The target was the PKD domain of human polycystin-1.

Target sequence: LEVLRVEPAACIPTQPDARLTAYVTGNPAHYLFDWTFGDGSSNTTVRGCPTVTHNFTRSGTFPLALVLSSRVNRAHYFTSICVEPEVGNV

Starting nanobody, numbered sequentially along its chain: QWQLVESGGGLVQAGGSLRLSCTASGFSLSTYIMGWYRQTAGNEREWVAAILINGATFYADSVKGRFTISRDNAKNTVYLQMNSLKPEDTAVYYCAAGRGLFSSSASRAKYWGQGTPVTVSS

The predicted pose of the binder on its target:
Amino acid sequence: LEVLRVEPAACIPTQPDARLTAYVTGNPAHYLFDWTFGDGSSNTTVRGCPTVTHNFTRSGTFPLALVLSSRVNRAHYFTSICVEPEVGNV
Amino acid sequence: QWQLVESGGGLVQAGGSLRLSCTASGFSLSTYIMGWYRQTAGNEREWVAAILINGATFYADSVKGRFTISRDNAKNTVYLQMNSLKPEDTAVYYCAAGRGLFSSSASRAKYWGQGTPVTVSS
Repeated sequence: LEVLRVEPAACIPTQPDARLTAYVTGNPAHYLFDWTFGDGSSNTTVRGCPTVTHNFTRSGTFPLALVLSSRVNRAHYFTSICVEPEVGNV
Repeated sequence: QWQLVESGGGLVQAGGSLRLSCTASGFSLSTYIMGWYRQTAGNEREWVAAILINGATFYADSVKGRFTISRDNAKNTVYLQMNSLKPEDTAVYYCAAGRGLFSSSASRAKYWGQGTPVTVSS
């Protein structure tokens, strides 16, 4: 059980419903995805789906933690998400 | 040239405490996720703790409540305070730095120390 990566890896603009996708070993339909965003928001838990949406309300570099759970194993993945001001945000 | 150097390992009796240090040179650890891993002979490296760029900390279940990771950016150093040590904590402890760290695969960390051995006697 392993998290291979989370996309997007490049900086994303500030926007509602930014999409993050975890690429994992095995079948994601069998896993629980616990997302921790380091922007002060509540954790988000998604069952059986490797994609989450999240509203980053300000630009910056935020820590990200993902805990992936199966029936028998757990994996932790830690990274950072770069969020830039949206072009044309006046 | 980059380097991570661990120190502070040694022999300690069960119930005792040790503080490990990991000092970076050649790069600033302030922009990296820092982690501690440990390894016993014949086994894969096991993730122990991580500290994220905003200071948030995460721990493996086996050490939660007993170990504390911290970082001093001015000294370019990360620490692992290990309290209430058990014989099961005996391992070589490694410091790691990366833009991403994994509990099941350490190969994605960008920088690794050479390790500091810790022995907990009963």

All the structures and binding effects described here were predicted by computation, and none was measured.

The first variant changed the binder's Ala50 to Met, Leu101 to Ile and Ser104 to Phe. The predicted effect was strongly negative. Ala50 had rested against target Phe78, Leu101 had formed a backbone hydrogen bond with that same residue, and Ser104 had only grazed the target's N-terminus. The new complex could not be modelled with confidence. Methionine may have crowded Phe78, but no single replacement could be blamed, and the starting sequence remained the working design.

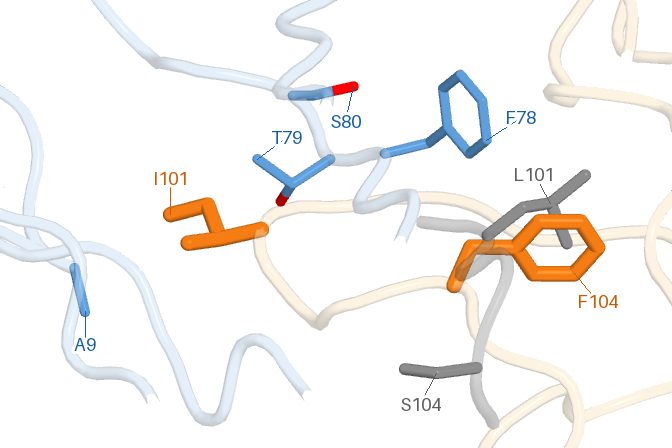
Leu101 to Ile and Ser104 to Phe near target Ala9 and Phe78 through Ser80, with the old binder laid onto the new pose, old side chains gray, new ones orange and target residues blue. In every panel, a dashed line is a polar contact in that particular model; the text goes by what most predictions agree on, which may be fewer bonds.

Changing Leu52 to Tyr, Ser103 to Tyr and Ser105 to Asn was expected to hurt badly. Leu52 had packed against target Pro63 and Phe78, Ser103 had hydrogen-bonded to the backbone of target His76, and Ser105 had hardly reached target Glu2. No reliable pose emerged, so it was only an inference that the bulky tyrosines fitted poorly where smaller residues had sat. The variant was dropped.

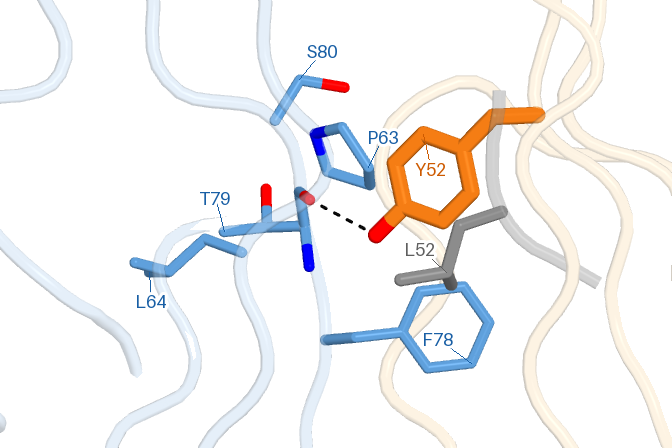
Leu52 to Tyr beside target Pro63, Leu64 and Phe78.

Leu101 to Thr together with Phe102 to Tyr had a negative predicted effect and was not kept. In CDR3, Leu101 had paired its backbone with target Phe78, while Phe102 lay against target Val3 and Tyr77. Both replacements added a hydroxyl to a nonpolar stretch of the loop. Burying such a group without a partner is costly, although the pose was too uncertain to show whether that happened.

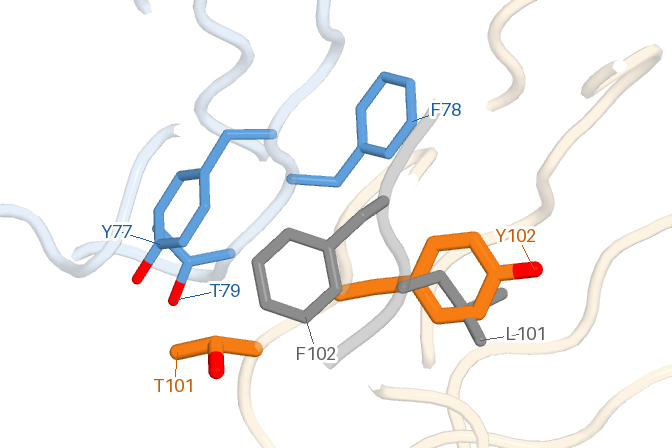
Leu101 to Thr and Phe102 to Tyr near target Tyr77 through Thr79, with the old binder laid onto the new pose.

The next variant combined Leu52 to Tyr with Phe102 to Leu, and its predicted effect was strongly negative. It enlarged the side chain facing target Pro63 and Phe78 and removed the ring that had met target Val3 and Tyr77. The binder could not be placed confidently, and neither replacement was retained. Tyr52 had now appeared in two large setbacks, though never alone.

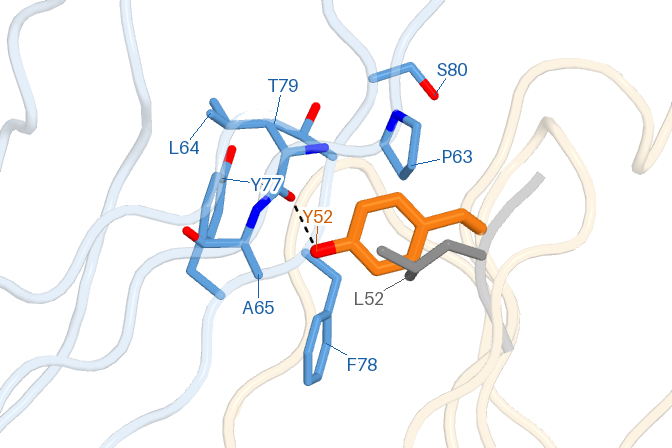
Leu52 to Tyr among target Pro63, Ala65, Tyr77 and Phe78.

Ile33 to Gln with Ser105 to Asp was expected to hurt severely. Ile33, in CDR1, had covered target Phe78 and Thr79, a job for which a polar amide is probably less suited. Aspartate may also have been repelled by target Glu2, which Ser105 had brushed. Without a dependable pose, neither idea could be checked, and the working design stayed as it was.

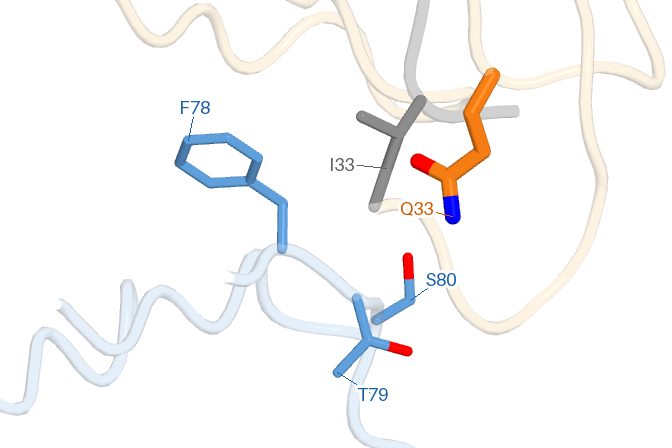
Ile33 to Gln beside target Phe78, Thr79 and Ser80.

For Leu101 to Ile paired with Phe102 to Tyr, the predicted effect was negative. Again there was no trustworthy structure to show what became of the backbone bond to target Phe78 or the packing against target Val3 and Tyr77. Both variants containing Tyr102 had lost ground, but both also put a beta-branched residue at 101, which can restrict the backbone. Either could have been responsible, and the pair was discarded.

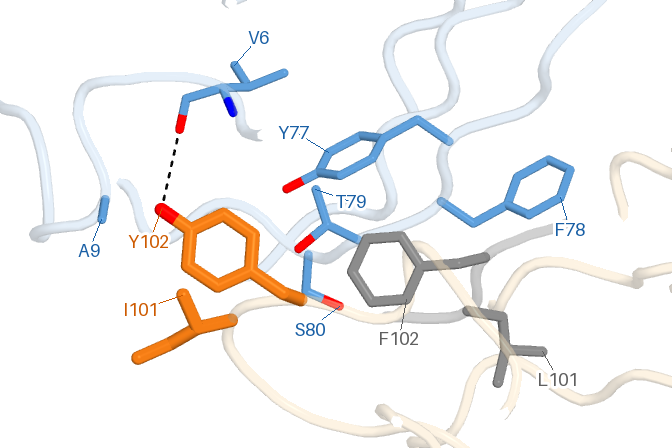
Leu101 to Ile and Phe102 to Tyr near target Val6, Ala9, Tyr77 and Phe78, with the old binder laid onto the new pose.

Asn54 to Leu, Gly100 to Ser and Ser103 to Tyr together had a large negative predicted effect and were set aside. Asn54 had touched target Pro63, Gly100 had skimmed target Phe78 and Thr79, and Ser103 had been bonded closely to target His76. The new arrangement was uncertain. This second poor result with Tyr103 suggested, without proving it, that a large ring did not suit that close approach.

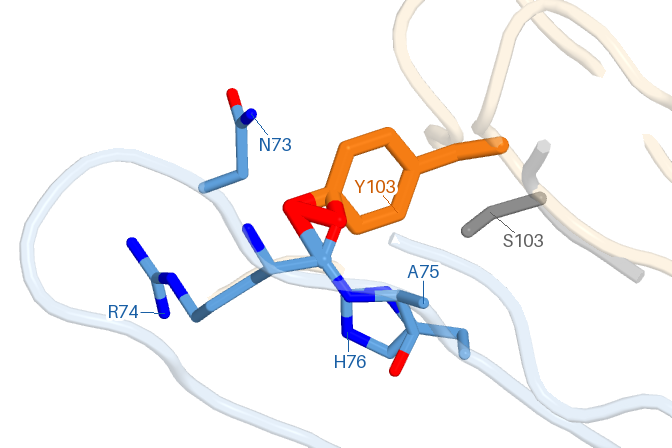
Ser103 to Tyr beside target Asn73 through His76.

Changing Phe58 to Tyr and Arg108 to Ala was expected to help. Tyr58 kept the packing that phenylalanine had made against target Ala65 and Phe78. Ala108 gave up arginine's hydrogen bond to the backbone of target Leu4 and made no lasting contact of its own. These contacts did not explain the gain. Both replacements entered the working design.

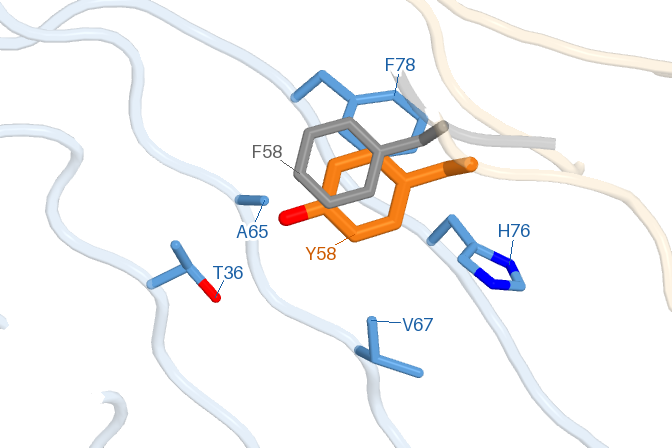
Phe58 to Tyr among target Thr36, Ala65, Val67, His76 and Phe78.

A variant with Ile53 to Pro, Ala56 to Leu and Ser103 to Thr was predicted to be about neutral. Proline met target Pro63 as isoleucine had in the working design, and Leu56 just reached target Thr36. Thr103 packed against target Ala75 and His76 but lost serine's hydrogen bonds to His76. Meanwhile, binder Tyr58 gained a hydrogen bond to target Thr36 and contact with target Val67. Gains and losses may have cancelled, and nothing was carried forward.

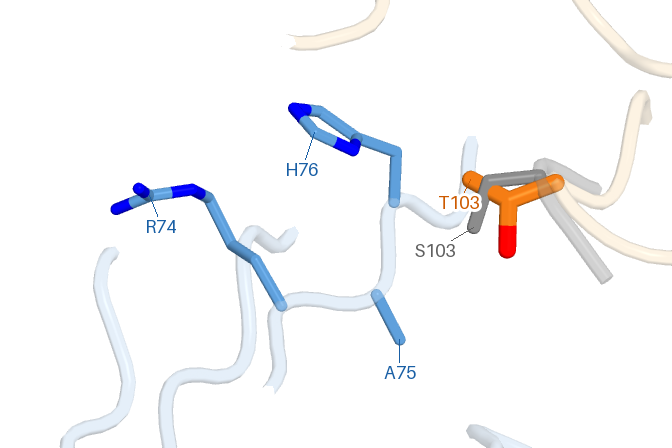
Ser103 to Thr beside target Arg74, Ala75 and His76.

Ile53 to Pro was then combined with Gly100 to Thr and Ala108 to Arg, and the predicted effect was positive. Where glycine had made only glancing contact, Thr100 packed against target Tyr77 and Thr79 and hydrogen-bonded to Thr79. Threonine offers both a methyl group and a hydroxyl, a plausible match for this partly polar patch. Pro53 stayed against target Pro63, and the restored Arg108 only grazed target Leu4. Elsewhere, binder Arg99 gained a backbone pairing with target Ser80, and binder Phe102 gained contact with target Val3. Thr100 offered the clearest explanation but was not tested alone. All three replacements joined Tyr58 in the working design.

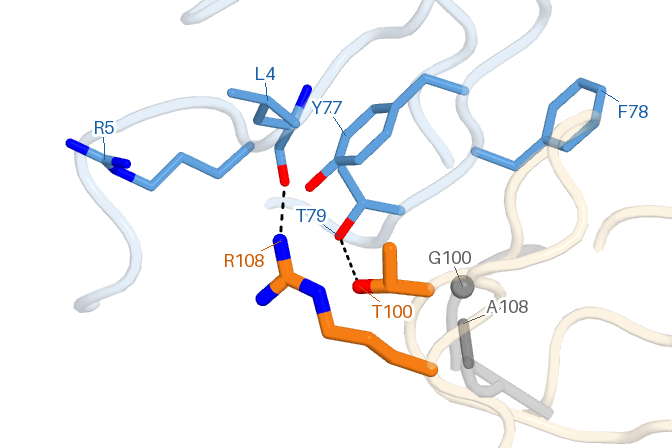
Gly100 to Thr and Ala108 to Arg with target Leu4, Arg5 and Tyr77 through Thr79.

Ser28 to Thr, Tyr58 to Phe and Ser105 to Arg were together expected to make little difference. Positions 28 and 105 had no consistent contact with the target before or after. Phe58 kept the ring's contacts with target Ala65, His76 and Phe78 and added Val67. Binder Leu101 gained packing against target Phe78, while binder Phe102 lost target Val3 and Leu4. After this apparently even exchange, the working design was unchanged.

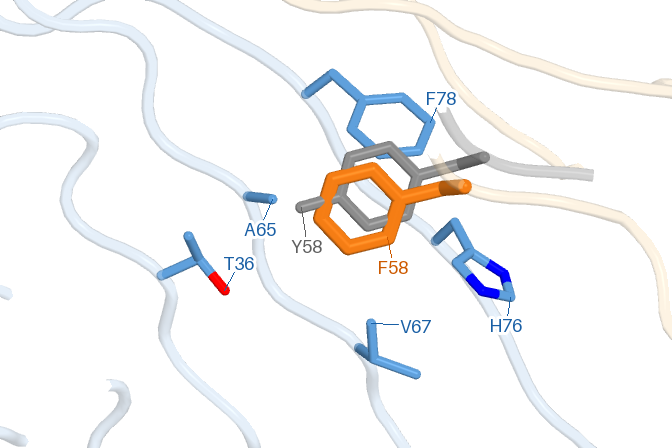
Tyr58 to Phe among target Ala65, Val67, His76 and Phe78.

With Tyr32 to Phe, Tyr58 to Phe and Ser105 to Arg, the predicted effect was probably negative. Position 32 made no steady contact in either form, and Phe58 exchanged target His76 for Thr36. Arg105 formed a salt bridge with target Glu2, and binder Asp61 gained packing against target Arg74. However, binder Arg99 lost its backbone pairing with target Ser80, and binder Phe102 left target Val3 and Leu4. Those losses may have outweighed the new charge pair, and the variant was not adopted.

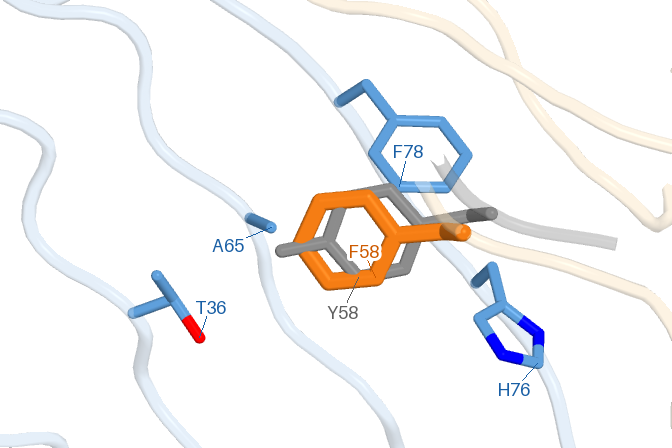
Tyr58 to Phe beside target Thr36, Ala65, His76 and Phe78.

Changing Leu52 to Phe, Arg99 to Glu and Ser104 to Arg was expected to hurt. Phe52 still lay against target Pro63 and Phe78, but Glu99 lacked the backbone hydrogen bonds that arginine had made with target Thr79 and Ser80. Arg104 lost serine's hydrogen bond to target Glu2 and only brushed that residue, despite their opposite charges. The salt bridge from binder Asp61 to target Arg74 also disappeared. Some new packing elsewhere apparently failed to repay these polar losses, and the working design stood.

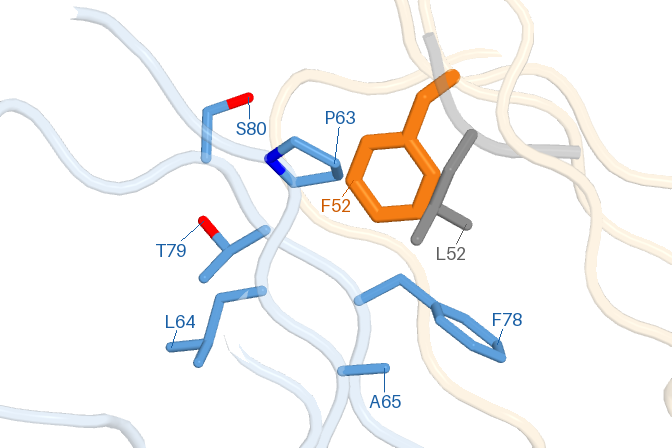
Leu52 to Phe near target Pro63, Ala65 and Phe78.

Leu52 to Met, Thr100 to Tyr and Leu101 to Trp had a strongly negative predicted effect. Methionine preserved leucine's contacts and added target Leu64, but CDR3 rearranged. Tyr100 lay against target Ser80 instead of Tyr77 and Thr79, while Trp101 reached target Ala9 and made a backbone hydrogen bond to Thr79. The backbone pairing with target Phe78 passed from binder position 101 to Phe102, which lost target Val3, Leu4 and Tyr77. The loop seemed to have slipped by one residue, perhaps to accommodate the larger rings. None of these replacements was kept.

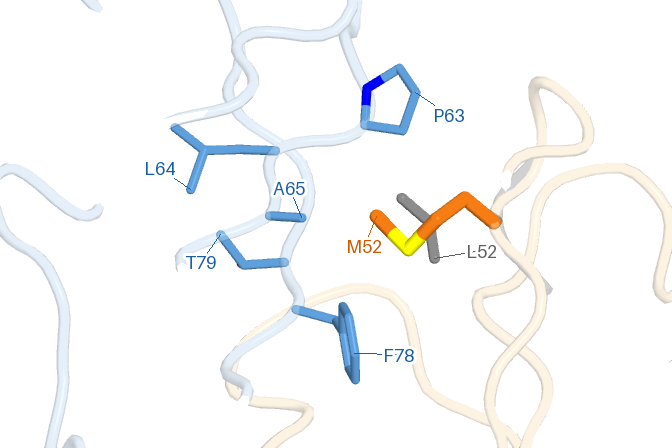
Leu52 to Met beside target Pro63, Leu64 and Phe78.

Another variant made the replacements Pro53 to Thr, Gly98 to Glu and Thr100 to Gly, and was expected to hurt greatly. Thr53 scarcely touched target Pro63, and Glu98 found no steady partner. Gly100 made a backbone hydrogen bond to target Thr79 but had no side chain to replace threonine's packing. Once more, the backbone pairing with target Phe78 moved from binder Leu101 to Phe102. Both variants that removed Thr100 showed this slip, although the starting design had paired through Leu101 with glycine at 100, so the accompanying replacements probably mattered too. The variant was rejected.

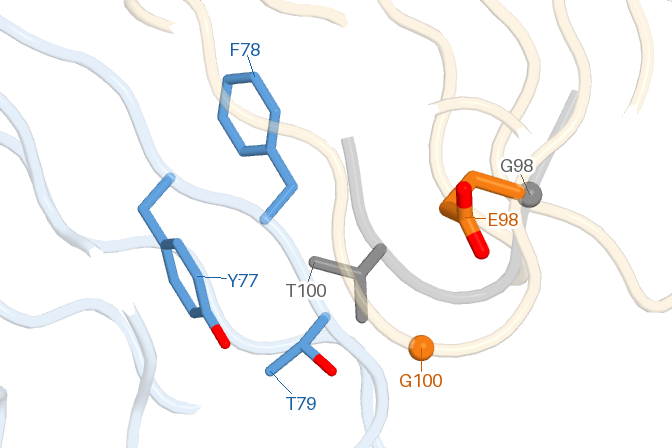
Thr100 to Gly and Gly98 to Glu near target Tyr77, Phe78 and Thr79.

Ser28 to Thr with Tyr58 to Phe left predicted binding essentially unchanged. Thr28 had no regular target contact, Phe58 added target Val67 to the ring's existing partners, and binder Phe102 lost target Val3 and Leu4. The result matched the earlier variant that also carried Arg105, suggesting that the arginine had added little in that setting. The working design was kept as it was.

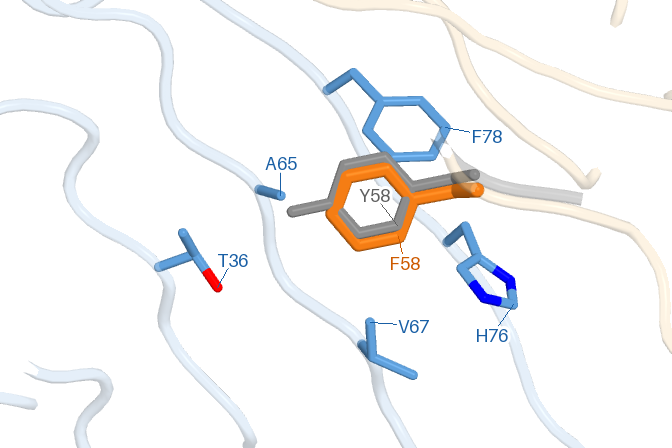
Tyr58 to Phe with target Thr36, Ala65, Val67, His76 and Phe78.

For Tyr58 to Phe, Ser105 to Arg and Ala109 to Ile, the predicted effect was positive. Phe58 held target Ala65 and Phe78 but no longer His76. Arg105 packed against target Glu2 and formed a salt bridge with it, where serine had made no steady contact, while binder Phe102 again lost target Val3 and Leu4. The same salt bridge had appeared in a variant that probably hurt, so it was not a sufficient explanation. Ile109 was new to this combination, but like alanine it had no stable target contact, and any contribution was presumably indirect. All three replacements were adopted.

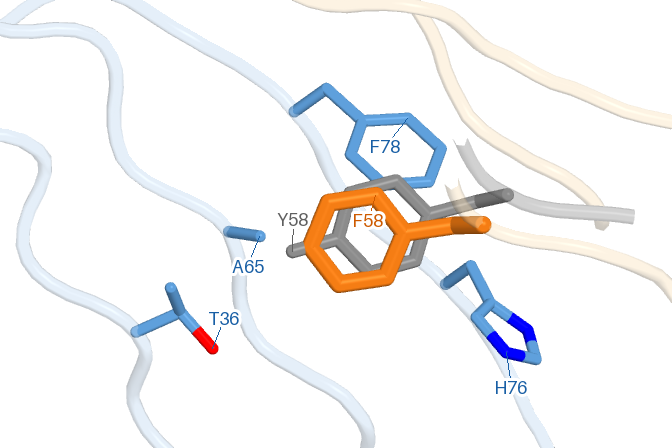
Tyr58 to Phe near target Thr36, Ala65, His76 and Phe78.

That working design was the best overall and was predicted to be far better than the start, with moderate confidence in its modelled interface. Its net replacements were Ile53 to Pro, Gly100 to Thr, Ser105 to Arg and Ala109 to Ile, since positions 58 and 108 had returned to their original residues.

Final sequence: QWQLVESGGGLVQAGGSLRLSCTASGFSLSTYIMGWYRQTAGNEREWVAAILPNGATFYADSVKGRFTISRDNAKNTVYLQMNSLKPEDTAVYYCAAGRTLFSSRASRIKYWGQGTPVTVSS

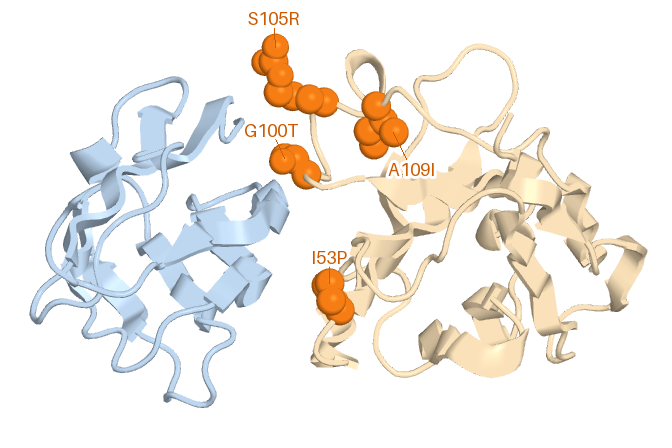
The whole final complex, with the target pale blue, the binder pale orange and side chains that differ from the start as orange spheres.

Taken together, the predictions favored a binder that surrounded target Phe78 with nonpolar side chains, supplied here by Ile33, Trp47, Ala50, Leu52 and an aromatic residue at 58, where both Phe and Tyr served. Binder Leu52, Pro53 and Asn54 covered the neighboring target Pro63. Along the target strand from His76 to Thr79, the favored CDR3 had threonine at 100 for packing and hydrogen bonding, Leu101 paired by its backbone with target Phe78, Phe102 against target Tyr77, and a small serine at 103 bonded to target His76. Binder Asp61 and Arg105 complemented the charges of target Arg74 and Glu2, although a salt bridge alone did not ensure a gain.

The predictions disfavored combinations that put glutamine at binder position 33, methionine at 50, aromatic rings at 52 or 103, or glutamate at 98 or 99, as well as those that replaced Leu101 or Phe102. Because these replacements always came with others, each was a warning rather than a rule. The broadest lesson was to preserve the nonpolar cover over target Phe78 and to add contacts without shifting the backbone pairing of CDR3.